# A nanobody against a bacterial 8-oxo-dGTP diphosphatase

The target was a bacterial 8-oxo-dGTP diphosphatase, with this sequence: MIDVAAGVIIHNGKILIARRKVPGFSDEMWEFPGGKIRTGETPEQCLVREIREELDMEVEVIGFIGESIYKYPNRTIRLLAYVVRWLDGEPRLKDHSAVSWVSPDALDKYEFAPADVPIVRLIVESTNILSPKKANN

The binder was a nanobody, which began as: QVQLVESGGGLVQAGGSLRLSCAASGSTIEGYVLGWYRQAPGKQRELVAAITIGGRTNYADSVKGRFTISRDNAKNTVYLQMNSLKPGDTAVYYCNLYLNTRVITDDYWGQGTQVTVSS

This is the structural model for those sequences.
Amino acid sequence: MIDVAAGVIIHNGKILIARRKVPGFSDEMWEFPGGKIRTGETPEQCLVREIREELDMEVEVIGFIGESIYKYPNRTIRLLAYVVRWLDGEPRLKDHSAVSWVSPDALDKYEFAPADVPIVRLIVESTNILSPKKANN
Amino acid sequence: QVQLVESGGGLVQAGGSLRLSCAASGSTIEGYVLGWYRQAPGKQRELVAAITIGGRTNYADSVKGRFTISRDNAKNTVYLQMNSLKPGDTAVYYCNLYLNTRVITDDYWGQGTQVTVSS
């Protein structure tokens, strides 16, 4: 089982979704940015690292959303999803062919990778799952 | 070890039909984006048809309406039904299983099967 962290990046009430480069398709499955959690790394550390590497964005992990377990061919993924706030930087396309800022109620218009679908469902079905913690500063 | 074996190619008269099969072993096809590509001598390999995990299809303009991609998960096989064949369809046809996610990059290819359409 591979532990994966995914970031639901929030800015101005919208969520950043990303689509990876896939030969031959003009619109592929969307995902929340993130990656494999390394040995000795927390999921939060993973998300800060992966989002910086993939998108040139600085972020703050706010809280846990939920878990998705999905069996891809030959391996099982445990996806740990977190609410993430955009702090600095501008999104750049490196490994992704597109990004989009989408309101939560419009997420069901997009075809997501199978591992991400349960997380999308949680977001669409809950009015307060994306609420950030009260600011301390 | 994932292996893809194409079959069903051959020589056919223009206007004829062929059905290509791609049998997978070492992995299920379920959970992949499934594709058929072709390469004519001296040309780059091009996408012919693809199907997402959820069943949405895409076709090259040159084959739209004539070719149909399908799958049978129980037989672990991908198909390409080719109708109204033209000499320009002559190529080696390759089956592809593809998945590109945050943690998975799988890109498996078959050996290819020759399709020759005579005028």
């Amino acid at each position: 089982m591979i532990d994966v962290a995914a970031g639901v990046i929030i800015h101005n009430g919208k969520i950043l979704i990303a689509r990876r480069k896939v030969p031959g398709f003009s619109d592929e499955m969307w995902e929340f940015p993130g990656g494999k959690i390394r040995t000795g790394e927390t999921p939060e550390q993973c998300l800060v690292r992966e989002i910086r590497e993939e998108l040139d964005m600085e972020v703050e992990v706010i809280g846990f959303i939920g878990e998705s377990i999905y069996k891809y061919p030959n391996r099982t993924i445990r996806l740990l999803a977190y609410v993430v706030r955009w702090l600095d930087g501008e999104p750049r396309l490196k490994d992704h062919s597109a990004v989009s800022w989408v309101s939560p109620d419009a997420l069901d218009k997009y075809e997501f990778a199978p591992a991400d679908v349960p997380i999308v469902r949680l977001i669409v079905e809950s009015t307060n799952i994306l609420s950030p913690k009260k600011a301390n500063n | 070890q994932v292996q893809l074996v194409e079959s069903g190619g051959g020589l056919v008269q223009a206007g004829g039909s062929l059905r290509l099969s791609c049998a997978a072993s070492g992995s299920t096809i379920e959970g992949y984006v499934l594709g058929w590509y072709r390469q004519a001598p001296g040309k780059q390999r091009e996408l012919v048809a693809a199907i997402t995990i959820g069943g949405r299809t895409n076709y090259a303009d040159s084959v739209k309406g004539r070719f149909t991609i399908s799958r049978d998960n129980a037989k672990n096989t991908v198909y390409l039904q080719m109708n109204s064949l033209k000499p320009g369809d002559t190529a080696v046809y390759y089956c592809n299983l593809y998945l590109n996610t945050r943690v998975i990059t799988d890109d498996y290819w078959g050996q290819g099967t020759q399709v020759t359409v005579s005028s």

Residues are numbered sequentially along each chain, without an antibody numbering scheme. Every structure here was computed, and so was every verdict on whether binding rose, fell or held; nothing was measured.

Let's start with the site. The nanobody's CDR1 lay against the target's Pro73 and Asn74. CDR2 met the target loop carrying Phe25 and reached across to Glu111 and Pro114. CDR3 ran between the target's Arg20 and Tyr72, extending toward Glu31, Gly34 and Asp116. A script chose the substitutions, building each variant on the best design so far.

## CDR2 and the acidic residues beside it

Under Arg56Lys, in CDR2, the interface was predicted to become stronger. The arginine had formed salt bridges with the target's Asp27 and Glu111, whereas the lysine packed against Glu28 and paired with its charge. The positive charge thus stayed, and the shorter side chain may simply have fitted this new partner well. Lys56 was carried forward.

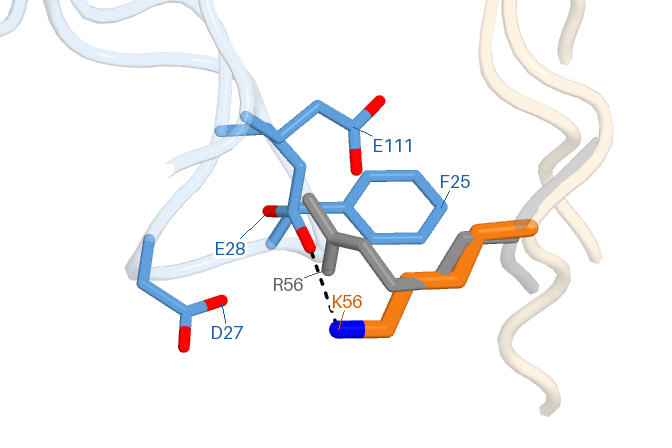
Arg56Lys near the target's Asp27, Glu28 and Glu111, with the old side chain gray, the new one orange and target residues blue. In every panel, a dashed line is a polar contact in that particular model; the text goes by what most predictions agree on, which may be fewer bonds.

Two positions away came Gly54Pro, and the predicted outcome was a decline. Glycine and proline alike only grazed the target's Glu111, while the binder's Asn100 lost its packing on Arg20. Proline may have constrained the loop without adding a useful contact, so glycine stayed.

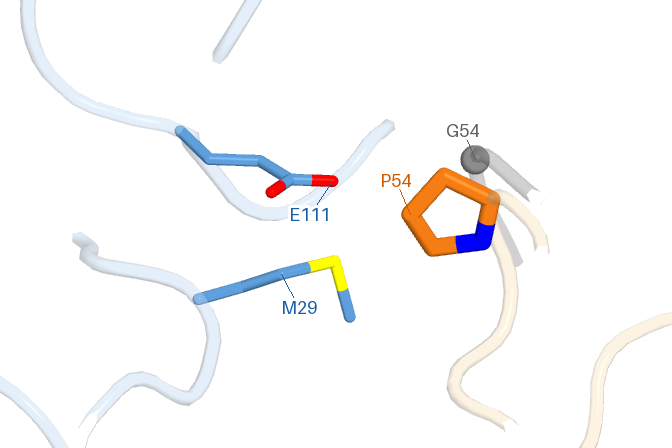
Gly54Pro beside the target's Met29 and Glu111.

## Around the target's Pro23 and Pro73

After Tyr98Ile and Leu99Tyr together, in CDR3, predicted binding was greatly reduced. Tyr98 had hydrogen-bonded to the backbone of the target's Lys21 and rested on Pro23, and Leu99 had packed against Tyr72. The variant could not be placed on the target with confidence, and we cannot tell which substitution was responsible. Both were dropped.

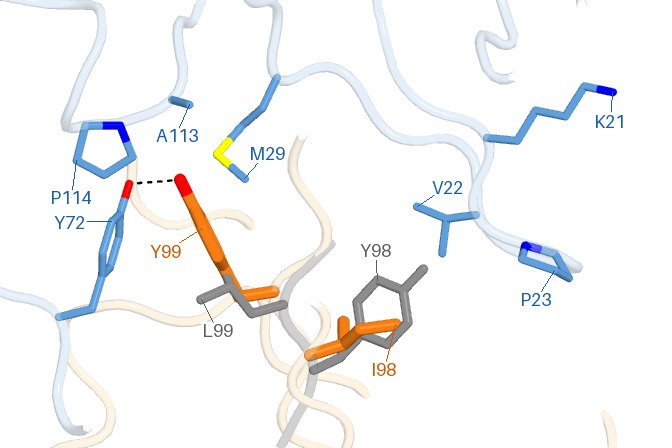
Tyr98Ile and Leu99Tyr, with target residues including Lys21, Pro23 and Tyr72.

Modelled binding after Tyr32Gln, in CDR1, deteriorated sharply. The tyrosine had lain against the target's Pro73, and with glutamine no reliable complex emerged. Aromatic rings stack well on proline, and a flexible amide was probably a poor replacement for that flat face. Tyrosine stayed.

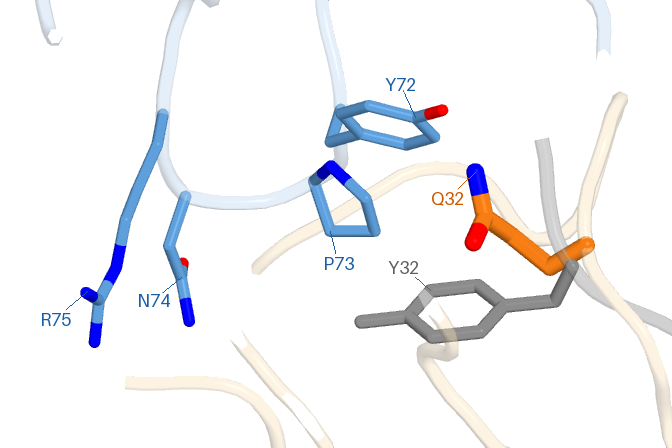
Tyr32Gln beside the target's Tyr72, Pro73, Asn74 and Arg75.

## The flanking loops and the acidic centre

With Asn58Thr, in CDR2, the interface was expected to weaken. Asparagine had hydrogen-bonded to the backbone of the target's Gly24 and packed on Phe25. Threonine held no consistent contact, perhaps because its polar group sits closer to the main chain. Contacts came and went elsewhere, and the substitution was set aside.

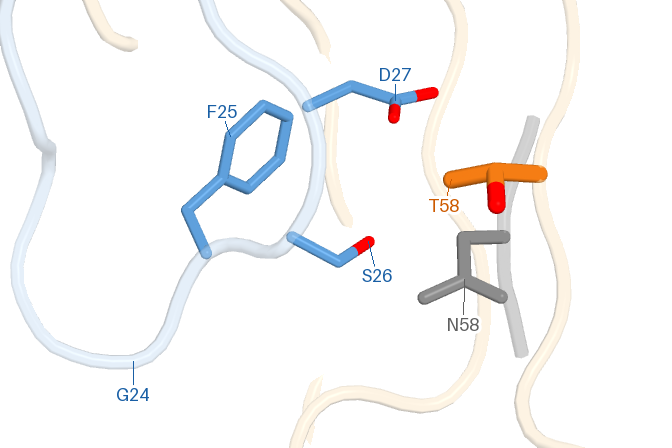
Asn58Thr beside the target loop from Gly24 to Asp27.

Back in CDR1, Tyr32Arg brought a large predicted decline. Arginine still packed on the target's Pro73, but it put a positive charge near Arg75. Repulsion plausibly added to the cost of losing the ring, and the variant was discarded.

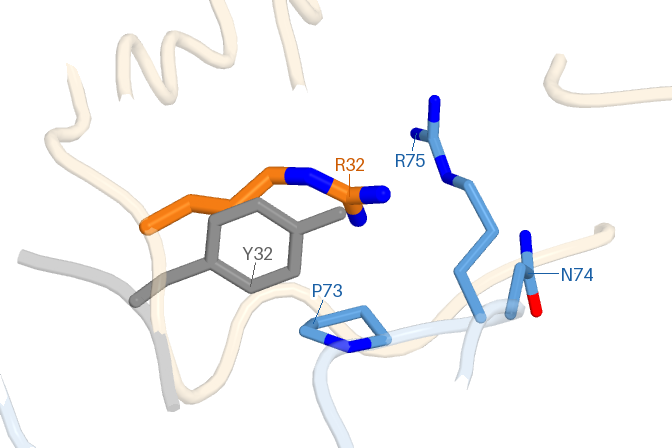
Tyr32Arg with the target's Pro73, Asn74 and Arg75.

Next came Gly31Met in CDR1 with Arg102Thr in CDR3, after which computed binding was much reduced. Gly31 had only brushed the target's Tyr72 and Pro73. Arg102, by contrast, had packed against Glu31, Gly34 and Leu79, hydrogen-bonded to the Phe32 backbone and formed a salt bridge with Asp116. The variant had no dependable binding position and was dropped. Losing the arginine is the natural suspect, though this pair cannot establish that.

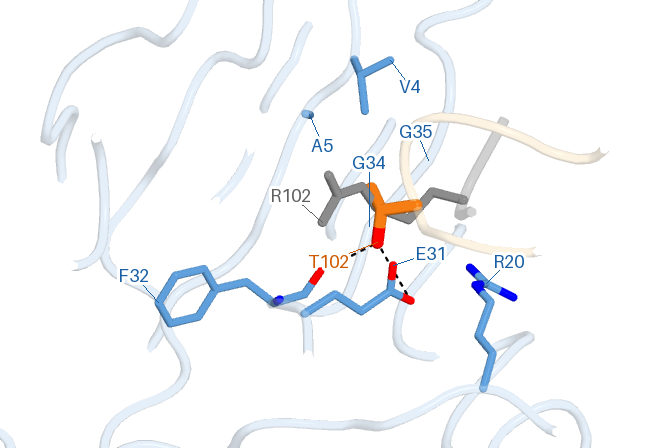
Arg102Thr among target residues including Glu31, Phe32 and Gly34.

After Gly31Thr alone, predicted binding remained comparable. Threonine packed against the target's Tyr70, Tyr72 and Pro73, but the binder's Ser27 lost its hydrogen bond to Asn74 and its Thr28 left Pro73. The gains and losses may have cancelled, which is a reminder that a new contact need not be a net gain. Glycine was retained.

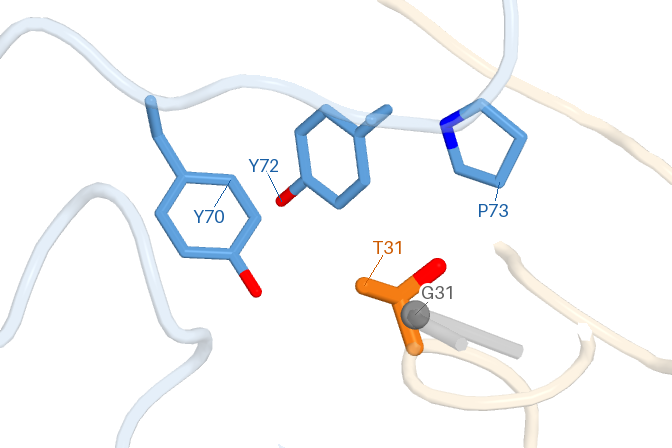
Gly31Thr against the target's Tyr70, Tyr72 and Pro73.

## The surface around Met29, Ala113 and Pro114

Under Gly54Tyr in CDR2 and Thr101Leu in CDR3, the modelled interface became stronger. Both old residues had made only glancing contact. Tyr54 now packed on the target's Glu111 and Pro114 and hydrogen-bonded to the Phe112 backbone, while Leu101 settled against Met29, Tyr72 and Ala113. The binder's Leu99 came off Tyr72, but its Asn100 regained a hydrogen bond to the Lys21 backbone. Larger side chains seemed to fill underused, largely nonpolar space, although the credit cannot be divided between them. Both joined the best design so far.

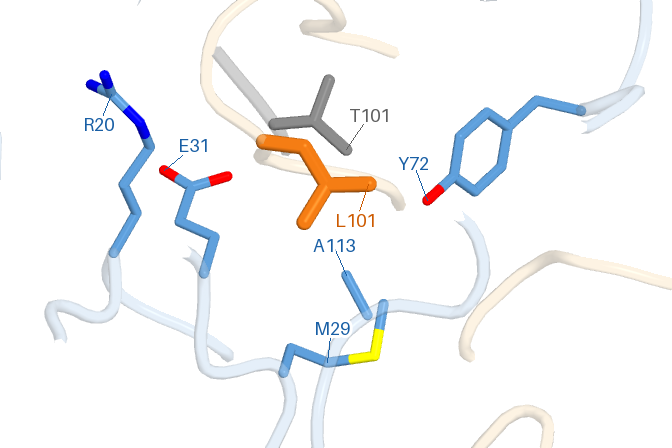
Thr101Leu with the target's Arg20, Met29, Glu31, Tyr72 and Ala113.

## The target loop from Arg20 to Glu28

Then came Tyr98Phe, in CDR3, and the computed outcome was a steep decline. Phenylalanine still packed on the target's Pro23 and also met Val22, but the hydrogen bond to the Lys21 backbone was gone. These two side chains differ only by a hydroxyl, which suggests that the ring alone was not enough here. Tyr98 was kept.

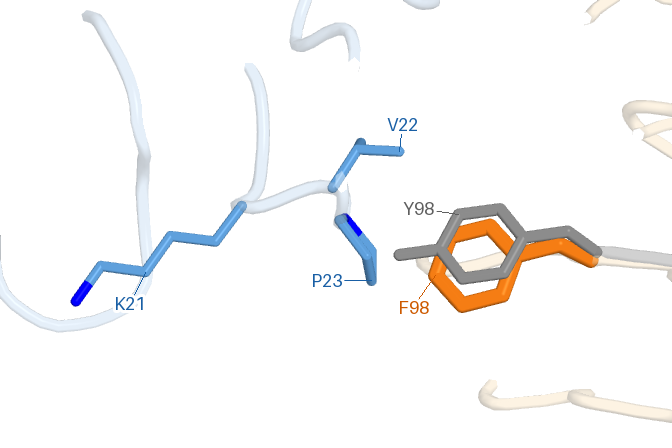
Tyr98Phe beside the target's Lys21, Val22 and Pro23.

After Ala50Val, in CDR2, predicted binding was reduced. Both residues packed against the target's Phe25. With valine, despite some new packing elsewhere, the binder's Asn58 lost its bond to the Gly24 backbone and its Leu101 left Met29. The branched side chain may have crowded a close fit, and alanine remained.

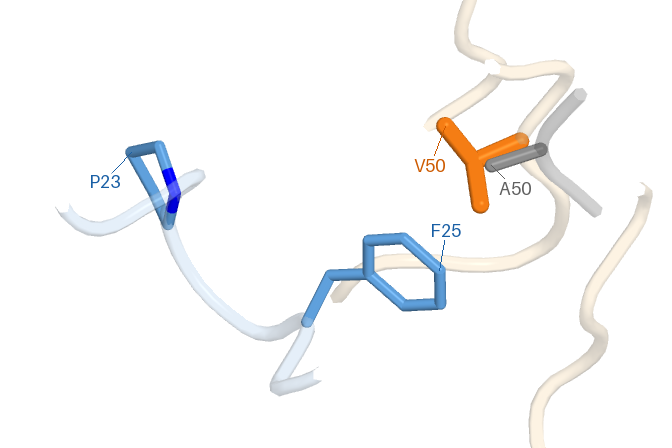
Ala50Val next to the target's Pro23 and Phe25.

Expected binding after Ser27Leu in CDR1 and Asn100Gln in CDR3 deteriorated greatly. Serine had hydrogen-bonded to the target's Asn74, while asparagine had packed on Arg20 and bonded to the Lys21 backbone. Leucine has no polar side-chain group, and glutamine holds its amide farther out, so either could have mattered. No trustworthy complex was obtained, and neither substitution was kept.

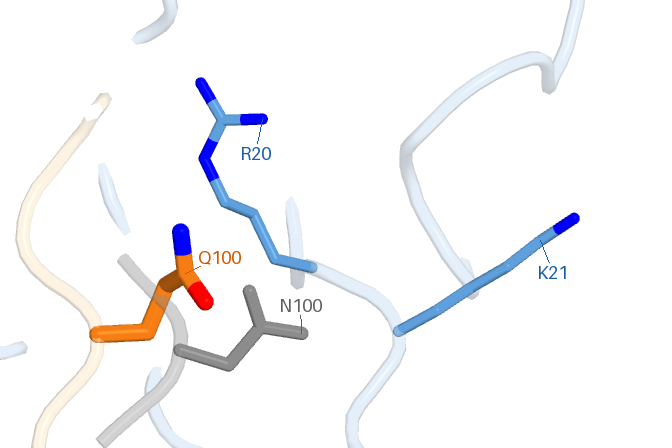
Asn100Gln beside the target's Arg20 and Lys21.

Under Lys56Arg, which restored the original CDR2 residue, the interface was predicted to weaken. Lysine's packing and salt bridge with the target's Glu28 gave way to a faint contact with Glu111. Lysine had now been favored in both directions, so positive charge alone apparently did not suffice. It stayed.

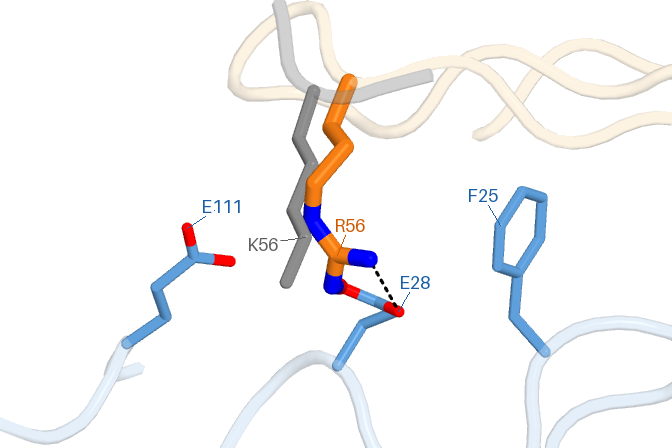
Lys56Arg with the target's Phe25, Glu28 and Glu111.

## The surfaces on either side of Tyr72

The binder next received Tyr54Ser and Leu101Asp, and the predicted outcome was a large decline. Serine hydrogen-bonded to the target's Glu111 but lacked the tyrosine's packing and its bond to Phe112. Aspartate hydrogen-bonded to Tyr72, yet it replaced leucine's nonpolar contacts with a negative charge close to Glu31 and Asp116. Lost packing and repulsion could both have contributed, and the pair was rejected.

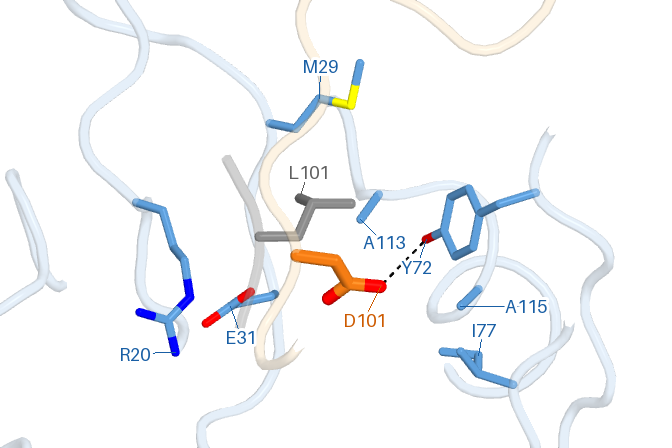
Leu101Asp among target residues including Met29, Glu31, Tyr72 and Ala113.

Tyr32Arg was then tried on this newer background, and modelled binding was greatly reduced. By now the tyrosine both packed on the target's Pro73 and hydrogen-bonded to Asn74. Arginine kept only the packing and again sat near Arg75, while the binder's Lys56 and Tyr98 lost their polar links to the target. Together with the glutamine result, this pointed to a preference for the neutral ring, which was retained.

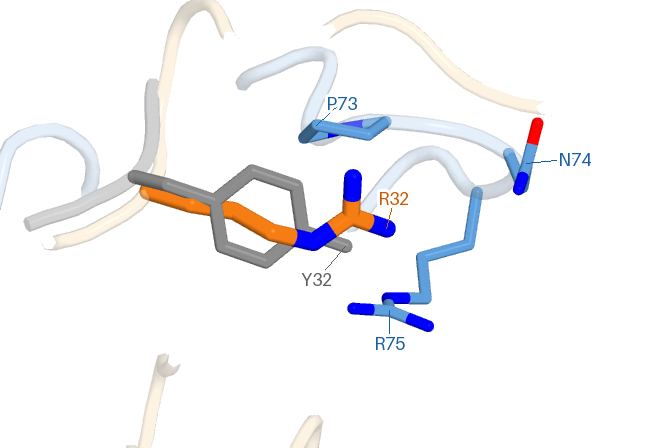
Tyr32Arg beside the target's Pro73, Asn74 and Arg75.

After Ile104Tyr and Asp106Gln, in CDR3, computed binding deteriorated markedly. Isoleucine had packed on the target's Tyr72 and Arg75, and tyrosine kept only Arg75. Aspartate had formed a salt bridge with that same arginine, whereas neutral glutamine just skimmed Asn74. The binder's Leu101 also slipped off Met29 and Ala113. Either substitution might have unsettled the loop, and both were dropped.

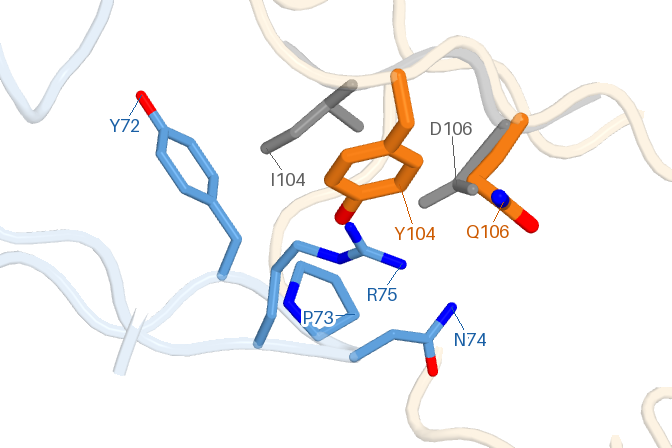
Ile104Tyr and Asp106Gln with the target's Tyr72, Pro73, Asn74 and Arg75.

## The edge of CDR3

Under Thr105Arg, the interface was predicted to become stronger. Threonine had made no lasting contact with the target, and arginine came close to the target's Arg20, where like charges would ordinarily repel. The only contact gained elsewhere was the binder's Arg102 packing on Gly35. The contacts do not really explain this result, but the substitution was carried forward.

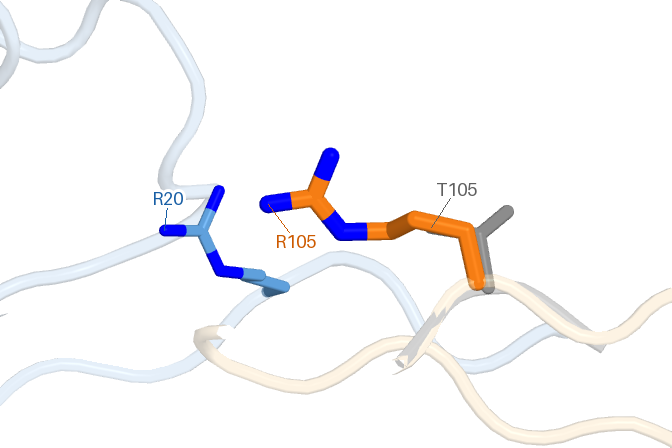
Thr105Arg near the target's Arg20.

## The whole interface

The best design overall carried Gly54Tyr, Arg56Lys, Thr101Leu and Thr105Arg. It was predicted to bind far better than the starting nanobody, and its interface was modelled with confidence.

Here is its sequence: QVQLVESGGGLVQAGGSLRLSCAASGSTIEGYVLGWYRQAPGKQRELVAAITIYGKTNYADSVKGRFTISRDNAKNTVYLQMNSLKPGDTAVYYCNLYLNLRVIRDDYWGQGTQVTVSS

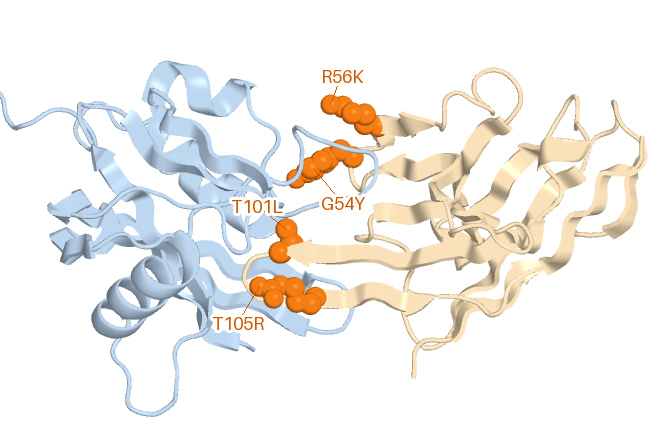
The final complex, with the target pale blue, the binder pale orange and the side chains that differ from the start as orange spheres.

So what does this target want? The predictions most clearly favored two tyrosines on the binder. Tyr32 offered a neutral ring to the target's Pro73, and Tyr98 rested on Pro23 while bonding to the Lys21 backbone. Along the target's Phe25 loop, they favored a small alanine at binder position 50, an asparagine at 58 that reached the Gly24 backbone, and a lysine at 56 paired with Glu28.

They also favored, as a pair, an aromatic side chain at binder position 54 against the target's Glu111 and Pro114 and a nonpolar one at 101 against Met29, Tyr72 and Ala113. The binder's Arg102 reached the target's acidic Glu31 and Asp116, its Asn100 bonded to the Lys21 backbone, and its Ile104 and Asp106 met Arg75. These look worth preserving, although each was changed only alongside another residue. Arginine at 105 was favored for reasons that remain unclear.

The predictions argued against glutamine or arginine at binder position 32, proline at 54, extra bulk at 50, threonine at 58 and removing the hydroxyl at 98. With less certainty, they also argued against a negative charge at 101, next to the target's own acidic residues.